# Designing a minibinder against a Bacteroides hydrogenase maturation protease

The target is a hydrogenase maturation protease from Bacteroides sp.

Target sequence: MTPTDLNDRDVMQQRVLIMGIGNLVLQDEGFGIHVIRELQNSQLPPYVDLLDGGTAGLHLMGYLQQYERVVVVDAALDSYPEGTLRCLKPSFGEFPPLVTAHEIGLKDVLEALTVTGFCPEVTLIVCSVKKYTSLGVDLSPAVRASVLPAARMALKVADCGS

Starting binder: MSEVERVLRRMERLLRRRRPPIKELARIYLAATTGMELDEETFRRLERLFFRALERYRERRRR

A model of the two together, with the target as the first chain:
Amino acid sequence: MTPTDLNDRDVMQQRVLIMGIGNLVLQDEGFGIHVIRELQNSQLPPYVDLLDGGTAGLHLMGYLQQYERVVVVDAALDSYPEGTLRCLKPSFGEFPPLVTAHEIGLKDVLEALTVTGFCPEVTLIVCSVKKYTSLGVDLSPAVRASVLPAARMALKVADCGS
Amino acid sequence: MSEVERVLRRMERLLRRRRPPIKELARIYLAATTGMELDEETFRRLERLFFRALERYRERRRR
């Protein structure tokens, strides 16, 4: 008899990771990190984990493989007005133009996970930004206005299940 | 030879094959970066090796 057998599937809620990607010292490129910081100051459902993913990198594979579902928050250099939020299911043929360094980024990490035979279900929340070339921790007004809405969107996605 | 050096050499050998075994390389990378004490230089070496493996894998899929 195993009366203390715990099974996460019996809880009706699987664990979900909300991860922010960005560079906090490059103004609007720090959007994803600002969202994680906002969530850290909130009361979270017990099934939600947070991660500051920094500027990404293949080392994230170990963190991400622990989850069946991941919500990623990042900034995108696209043609939408600054501060526009979009919620996407990324694919390698239509991956949004995320703000990335000239090194290994989120697309590379997700492809690497796919080749291992297990990749979590990823939902990507992106905020549209303009390209910046100067240092700073402050977000532009339009992008800052989207931090709370993005945090709420991330929690809503995490709560909806698969 | 240290455990880290053993891992690096194994990845290099696998990467030299005509068809590097991407799943095995990924498993080795994950085991090392989640299970070993690594300094920053070693992390970067492992990451570069695995990224090269991923690039080789991408090239094959394009055909």

Every structure and every gain or loss in binding described here is a computational prediction, unconfirmed by measurement.

## Helix 2 and the target surface from L58 to T116

Round 1 makes two swaps in the binder's helix 2, R27->M and Y29->F, and predicted affinity increases greatly. R27 has no stable contact, whereas M27 lies against the target's T116. F29 keeps the tyrosine's packing on the target's L58 and M61 but gives up a hydrogen bond to the backbone of H59. Both swaps make this face less polar, which plausibly suits a largely hydrophobic surface, though their shares cannot be separated. The pair becomes the running best.

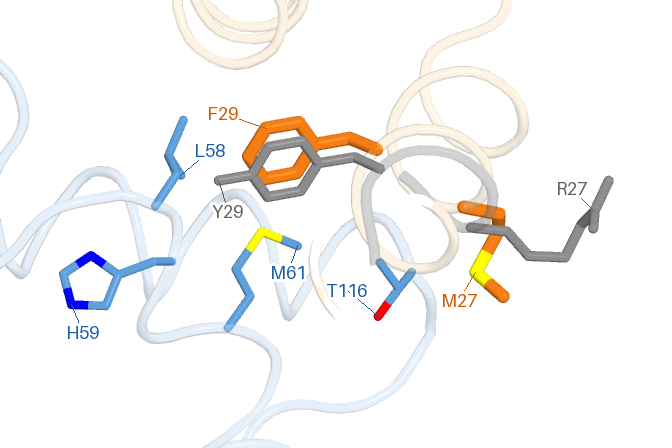
Y29->F and R27->M beside L58, H59, M61 and T116, with old side chains in gray, new ones in orange and target residues in blue. The close-ups each come from a single predicted structure, whose polar contacts are dashed; a bond that most other predictions lack is treated as absent in the text.

Round 2 combines A26->V in helix 2 with Y57->R in helix 3, and ranks far worse than the running best. A26 only grazes the target, while V26 presses on its A112 and V115. R57 keeps contact with V115 and adds a salt bridge to the target's E111. Elsewhere, binder K23 replaces I22 against V115, and binder E47 loses its hydrogen bond to the target's L58 backbone. The added bulk may shift the binder, but either swap could be responsible. Both are dropped.

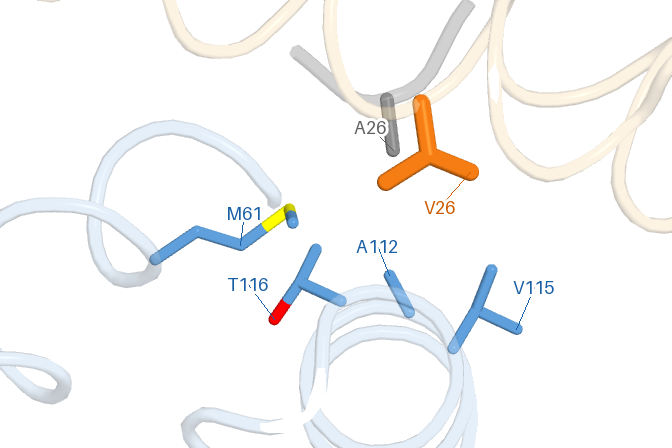
A26->V near the target's A112, V115 and T116.

Round 3 tries L30->A in helix 2, and predicted affinity decreases sharply. L30 rests on the target's M61 and Q65; with alanine there, the binder cannot be placed reliably at all. A methyl group presumably falls short of the surface that leucine covers, so L30 stays.

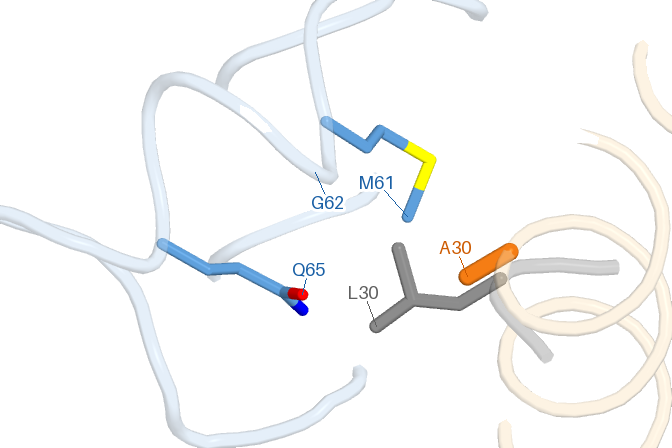
L30->A facing the target's M61, G62 and Q65.

In round 4, M27->L leaves the score essentially level. Leucine meets the target's T116 just as methionine does, suggesting that either nonpolar side chain can serve here. The running best keeps M27.

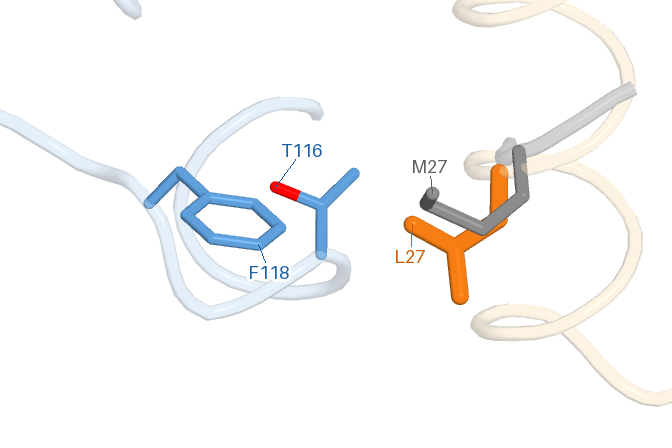
M27->L beside the target's T116 and F118.

## Helix 3 and the target's I104 and D108

Round 5 introduces F51->L in helix 3 and is inferior by the score. F51 touches the target's I104 and D108, while L51 touches L58 and I104. Nearby, binder E47 loses both its packing and its hydrogen bond at L58, and binder F50 leaves the target's M61. The shorter, branched side chain may seat the helix less well, and it is not kept.

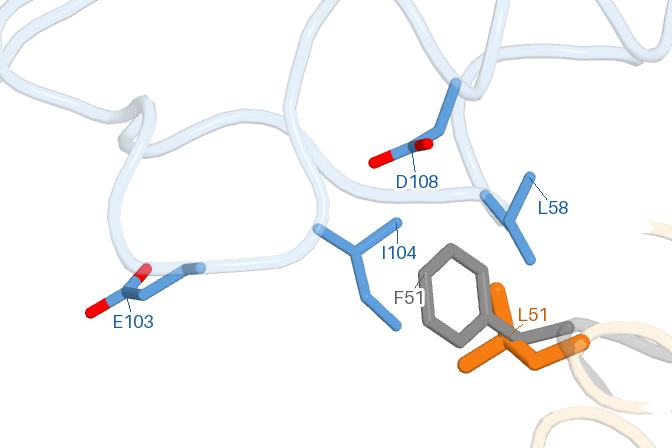
F51->L among the target's L58, E103, I104 and D108.

Round 6 pairs L38->M with F51->M, and the design ranks better. Position 38 lies in a binder loop and makes no lasting target contact with either residue. M51 reaches the target's L58 as well as I104 and D108, although binder F50 loses M61. A flexible chain spanning all three residues is the likelier explanation, but an indirect effect of M38 cannot be excluded. Both swaps enter the running best.

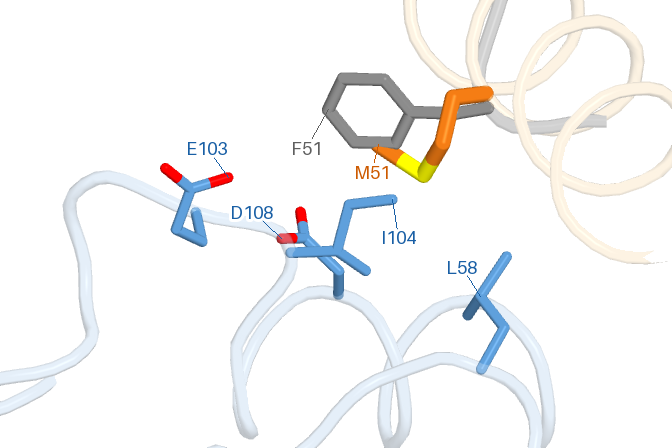
F51->M among the target's L58, E103, I104 and D108.

With M51->W in round 7, predicted affinity decreases. Tryptophan holds on to the target's I104 and D108 but misses L58, while binder F50 regains M61. The large, rigid ring probably adapts to this site less readily than methionine, which remains.

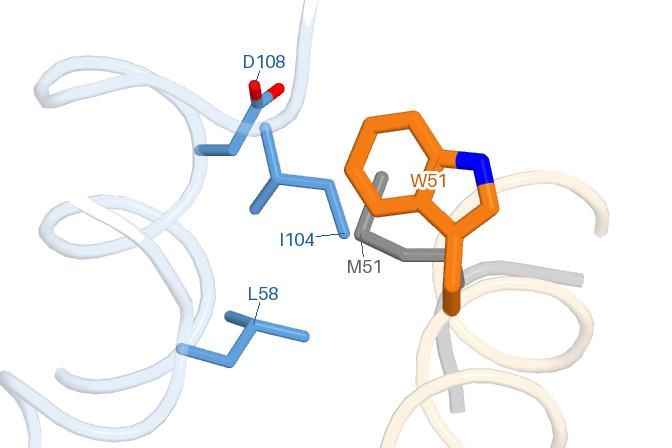
M51->W beside the target's L58, I104 and D108.

Round 8 tests F29->Y together with M51->W, and is far inferior to the running best by the score. Y29 recovers its hydrogen bond to the target's H59 backbone, and W51 this time touches L58, I104 and D108, as methionine does. Binder L54 loses the target's E111, but the contacts hardly explain so large a fall. Since W51 alone costs less, the tyrosine appears to add a penalty, perhaps because its hydroxyl is costly to strip of water. Neither swap is retained.

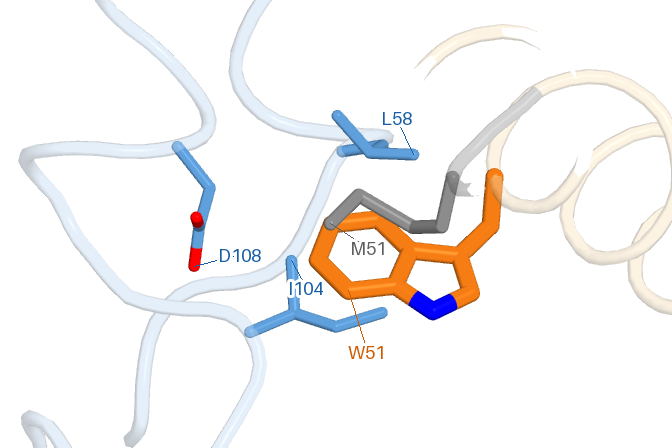
M51->W, one of this round's swaps, with the target's L58, I104 and D108.

## The paired helices across L58, H59 and V115

Round 9 brings in K23->Y on helix 2 and F43->W on helix 3, and ranks much worse. K23 lies along the target's T116, whereas Y23 merely brushes V115. W43 keeps the phenylalanine's contact with the target's H59 and extends to L58. Losing T116 or crowding the site with a larger ring could each account for the result, and both swaps are set aside.

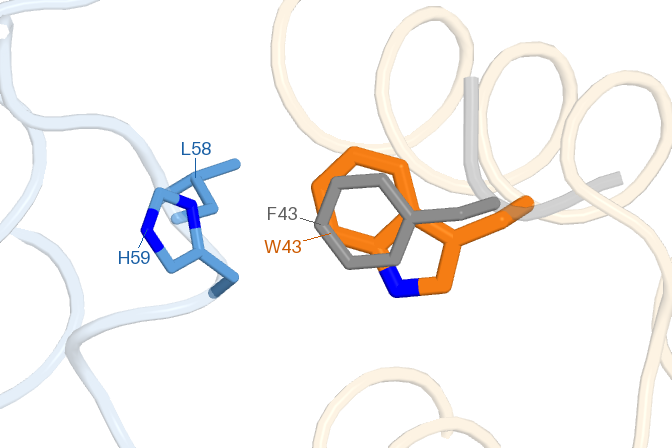
F43->W next to the target's L58 and H59.

Round 10 makes I22->V in helix 2 and L54->I in helix 3, and predicted affinity decreases steeply. V22 still touches the target's V115, with one carbon fewer. Position 54 moves from the target's E111 to A112. Isoleucine branches closer to the backbone than leucine and may fit this helical position less well, though the shortening at 22 could matter too. The running best is unchanged.

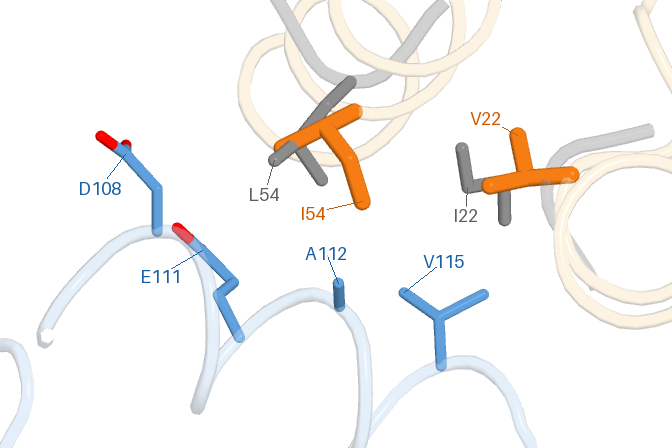
L54->I and I22->V along the target's D108, E111, A112 and V115.

In round 11, F29->Y and L30->M together prove far inferior by the score. Y29 covers the target's L58 and M61 but forms no hydrogen bond to H59, so its hydroxyl may go uncompensated. M30 keeps M61 and trades Q65 for T116. The result agrees with the earlier doubt about tyrosine and leaves the effect of M30 unresolved. Both are discarded.

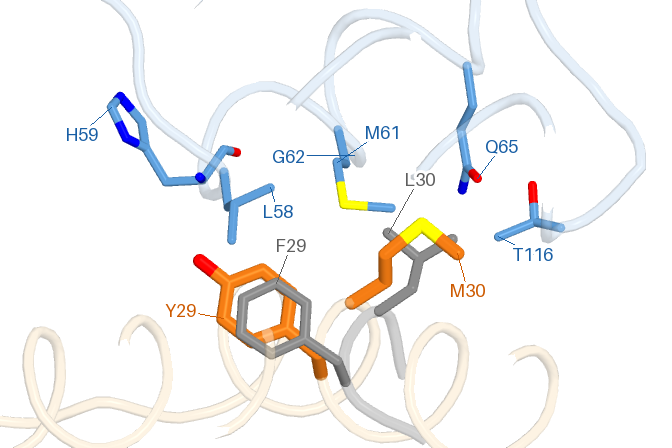
L30->M and F29->Y with the target's L58, H59, M61, Q65 and T116.

Round 12 tries F29->I, and predicted affinity is about unchanged. Isoleucine covers the same target residues, L58 and M61, so an aromatic ring seems unnecessary. Binder M27 and L30 pick up the target's F118 and binder T33 reaches H59, while M51 loses L58. The rearrangement brings no net benefit, and F29 stays.

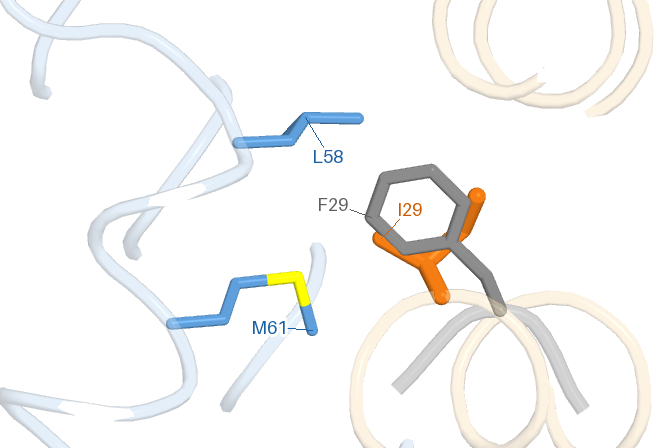
F29->I against the target's L58 and M61.

Round 13 combines F29->R with F50->G in helix 3. It ranks far worse, and no dependable binding geometry emerges. In the running best, both phenylalanines cover the target's L58, with F29 also on M61 and F50 on A112. Arginine brings charge to this nonpolar patch, while glycine removes a side chain and tends to weaken a helix. Either might be enough, and neither is carried forward.

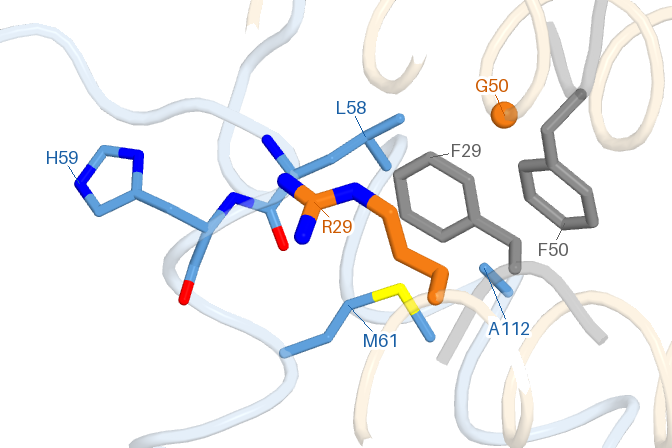
F29->R and F50->G around the target's L58, H59, M61 and A112.

## The L58 patch and its surroundings

Round 14 makes the swap F50->M, which is superior by the score. M50 keeps the target's L58 but gives up A112. Meanwhile binder A26 settles on the target's V115, and L54 gains D108. A slimmer, more flexible side chain may let the neighbouring residues seat more closely while still covering L58. This design becomes the running best.

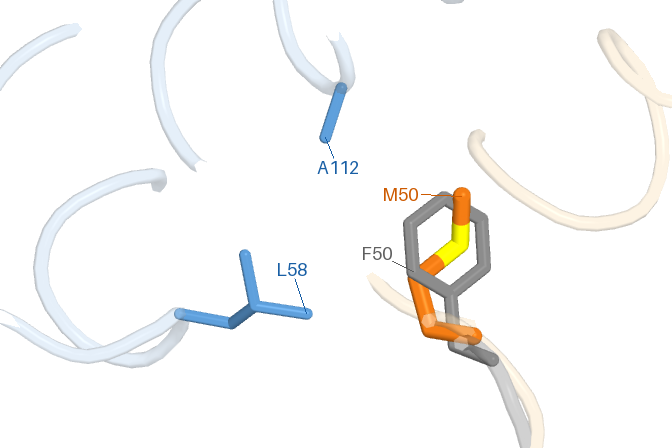
F50->M beside the target's L58 and A112.

Round 15 applies F43->M, and predicted affinity decreases. Both side chains touch the target's H59. Binder T34 gains the target's G62, while K23 loses T116. A flat phenyl ring may match the histidine ring better than a flexible chain does, so the benefit of methionine seems to depend on the site. F43 is kept.

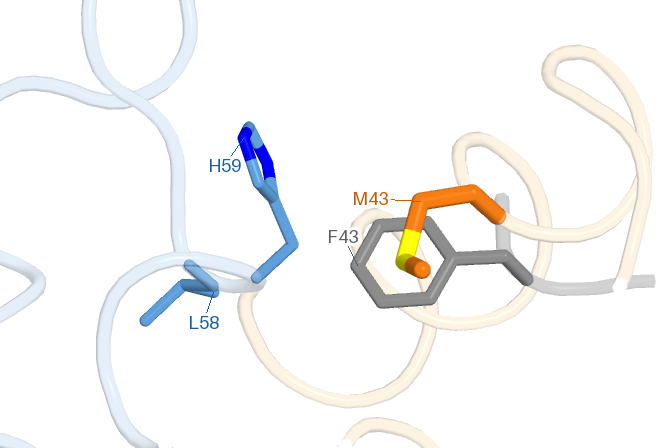
F43->M near the target's L58 and H59.

In round 16, M50->D with M51->L ranks far worse, and the binder's placement becomes uncertain. Both methionines normally touch the target's L58, and M51 also spans I104 and D108. Aspartate would put a negative charge against a hydrophobic residue, near an acidic part of the target. That is a plausible cause, but leucine at 51 has already been unfavorable in round 5 and may contribute. Both methionines stay.

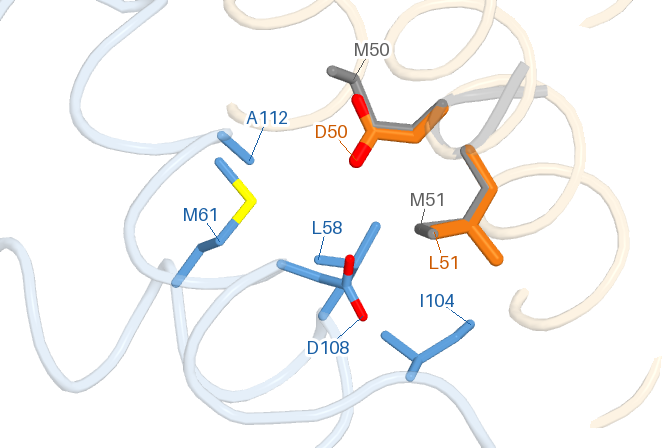
M51->L and M50->D, with the variant overlaid on the earlier design's pose, near the target's L58, M61, I104, D108 and A112.

Round 17 pairs I22->M with M27->I and is inferior by the score. I22 sits against the target's V115, which M22 scarcely reaches, while I27 preserves the contact with T116. The looser fit at 22 is the visible change, although isoleucine's branching at 27 might also carry a cost. Neither swap is adopted.

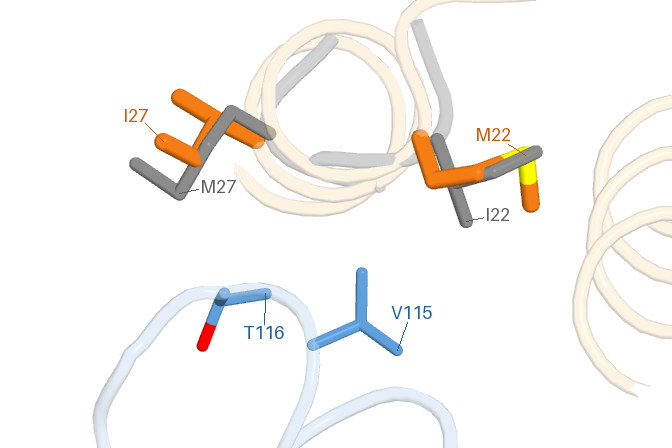
M27->I and I22->M beside the target's V115 and T116.

Round 18 tests R19->D, and the design ranks about the same. This binder loop position has no persistent target contact with either charge, which probably explains the tolerance. Binder A26 loses the target's V115 and L54 loses D108 without an evident penalty, a reason not to lean heavily on those contacts to explain round 14. R19 remains.

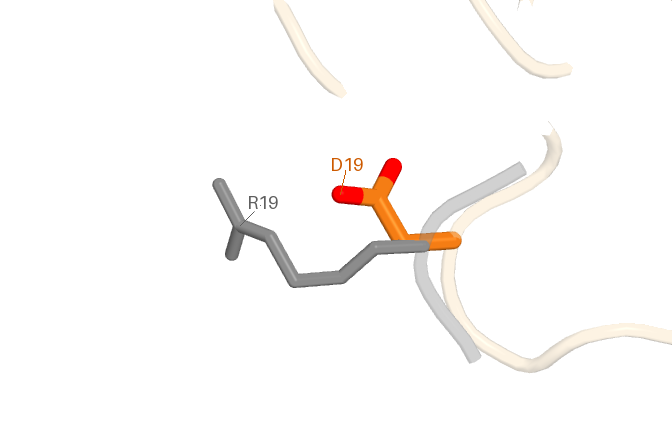
R19->D, with no target residue close enough to be drawn.

Round 19 makes E47->R in helix 3, and predicted affinity decreases greatly. E47 accepts a hydrogen bond from the target's L58 backbone and lies against L58 and I104. R47 retains only the I104 contact. Arginine's side chain donates hydrogen bonds and cannot replace a carboxylate as an acceptor, which likely explains the loss. The running best keeps E47.

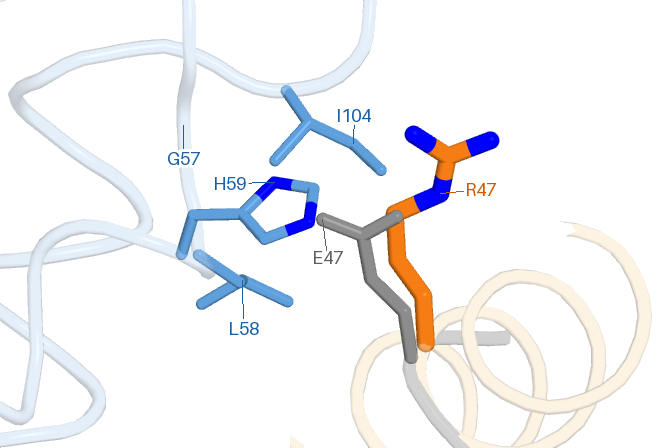
E47->R among the target's G57, L58, H59 and I104.

## The resulting complex

The best design overall is that of round 14, carrying R27->M, Y29->F, L38->M, F50->M and F51->M. It ranks far better than the starting binder, and its interface is predicted with confidence.

Final binder: MSEVERVLRRMERLLRRRRPPIKELAMIFLAATTGMEMDEETFRRLERLMMRALERYRERRRR

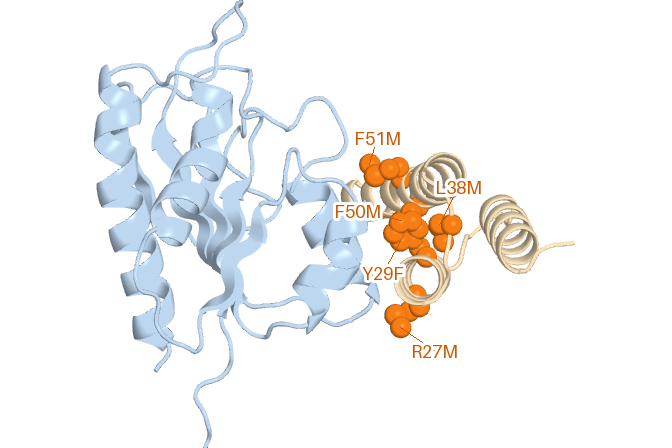
The whole final complex, with the target in pale blue, the binder in pale orange and the side chains that differ from the start as orange spheres.

## What this target wants from a binder

The predictions favor nonpolar cover over the target's L58 and M61. Binder position 29 takes phenylalanine or isoleucine, leucine suits position 30, and methionine is preferred to phenylalanine at 50. At 51, where the side chain spans the target's L58, I104 and D108, designs with methionine fare best. Beside this patch, the models favor glutamate at binder position 47 to accept the backbone hydrogen bond, and phenylalanine at 43 against the target's H59.

Around the target's V115 and T116, the favored binder has methionine or leucine at 27 and retains I22, K23, A26 and Y57. Binder L54 and the salt bridges from binder R58 to the target's D108 and E111 complete the interface. Support for these retained residues is weaker, since they are changed only in pairs or, for R58, never.

The predictions argue against trimming binder position 30 to alanine, reversing the charge at 47, and placing methionine at 43 or leucine or tryptophan at 51. Evidence from paired swaps also counts against tyrosine at 29 and against charged residues at 29 or 50. An added hydrogen bond or salt bridge does not guarantee a better rank, and the modelled target seems chiefly to reward nonpolar side chains of the right shape.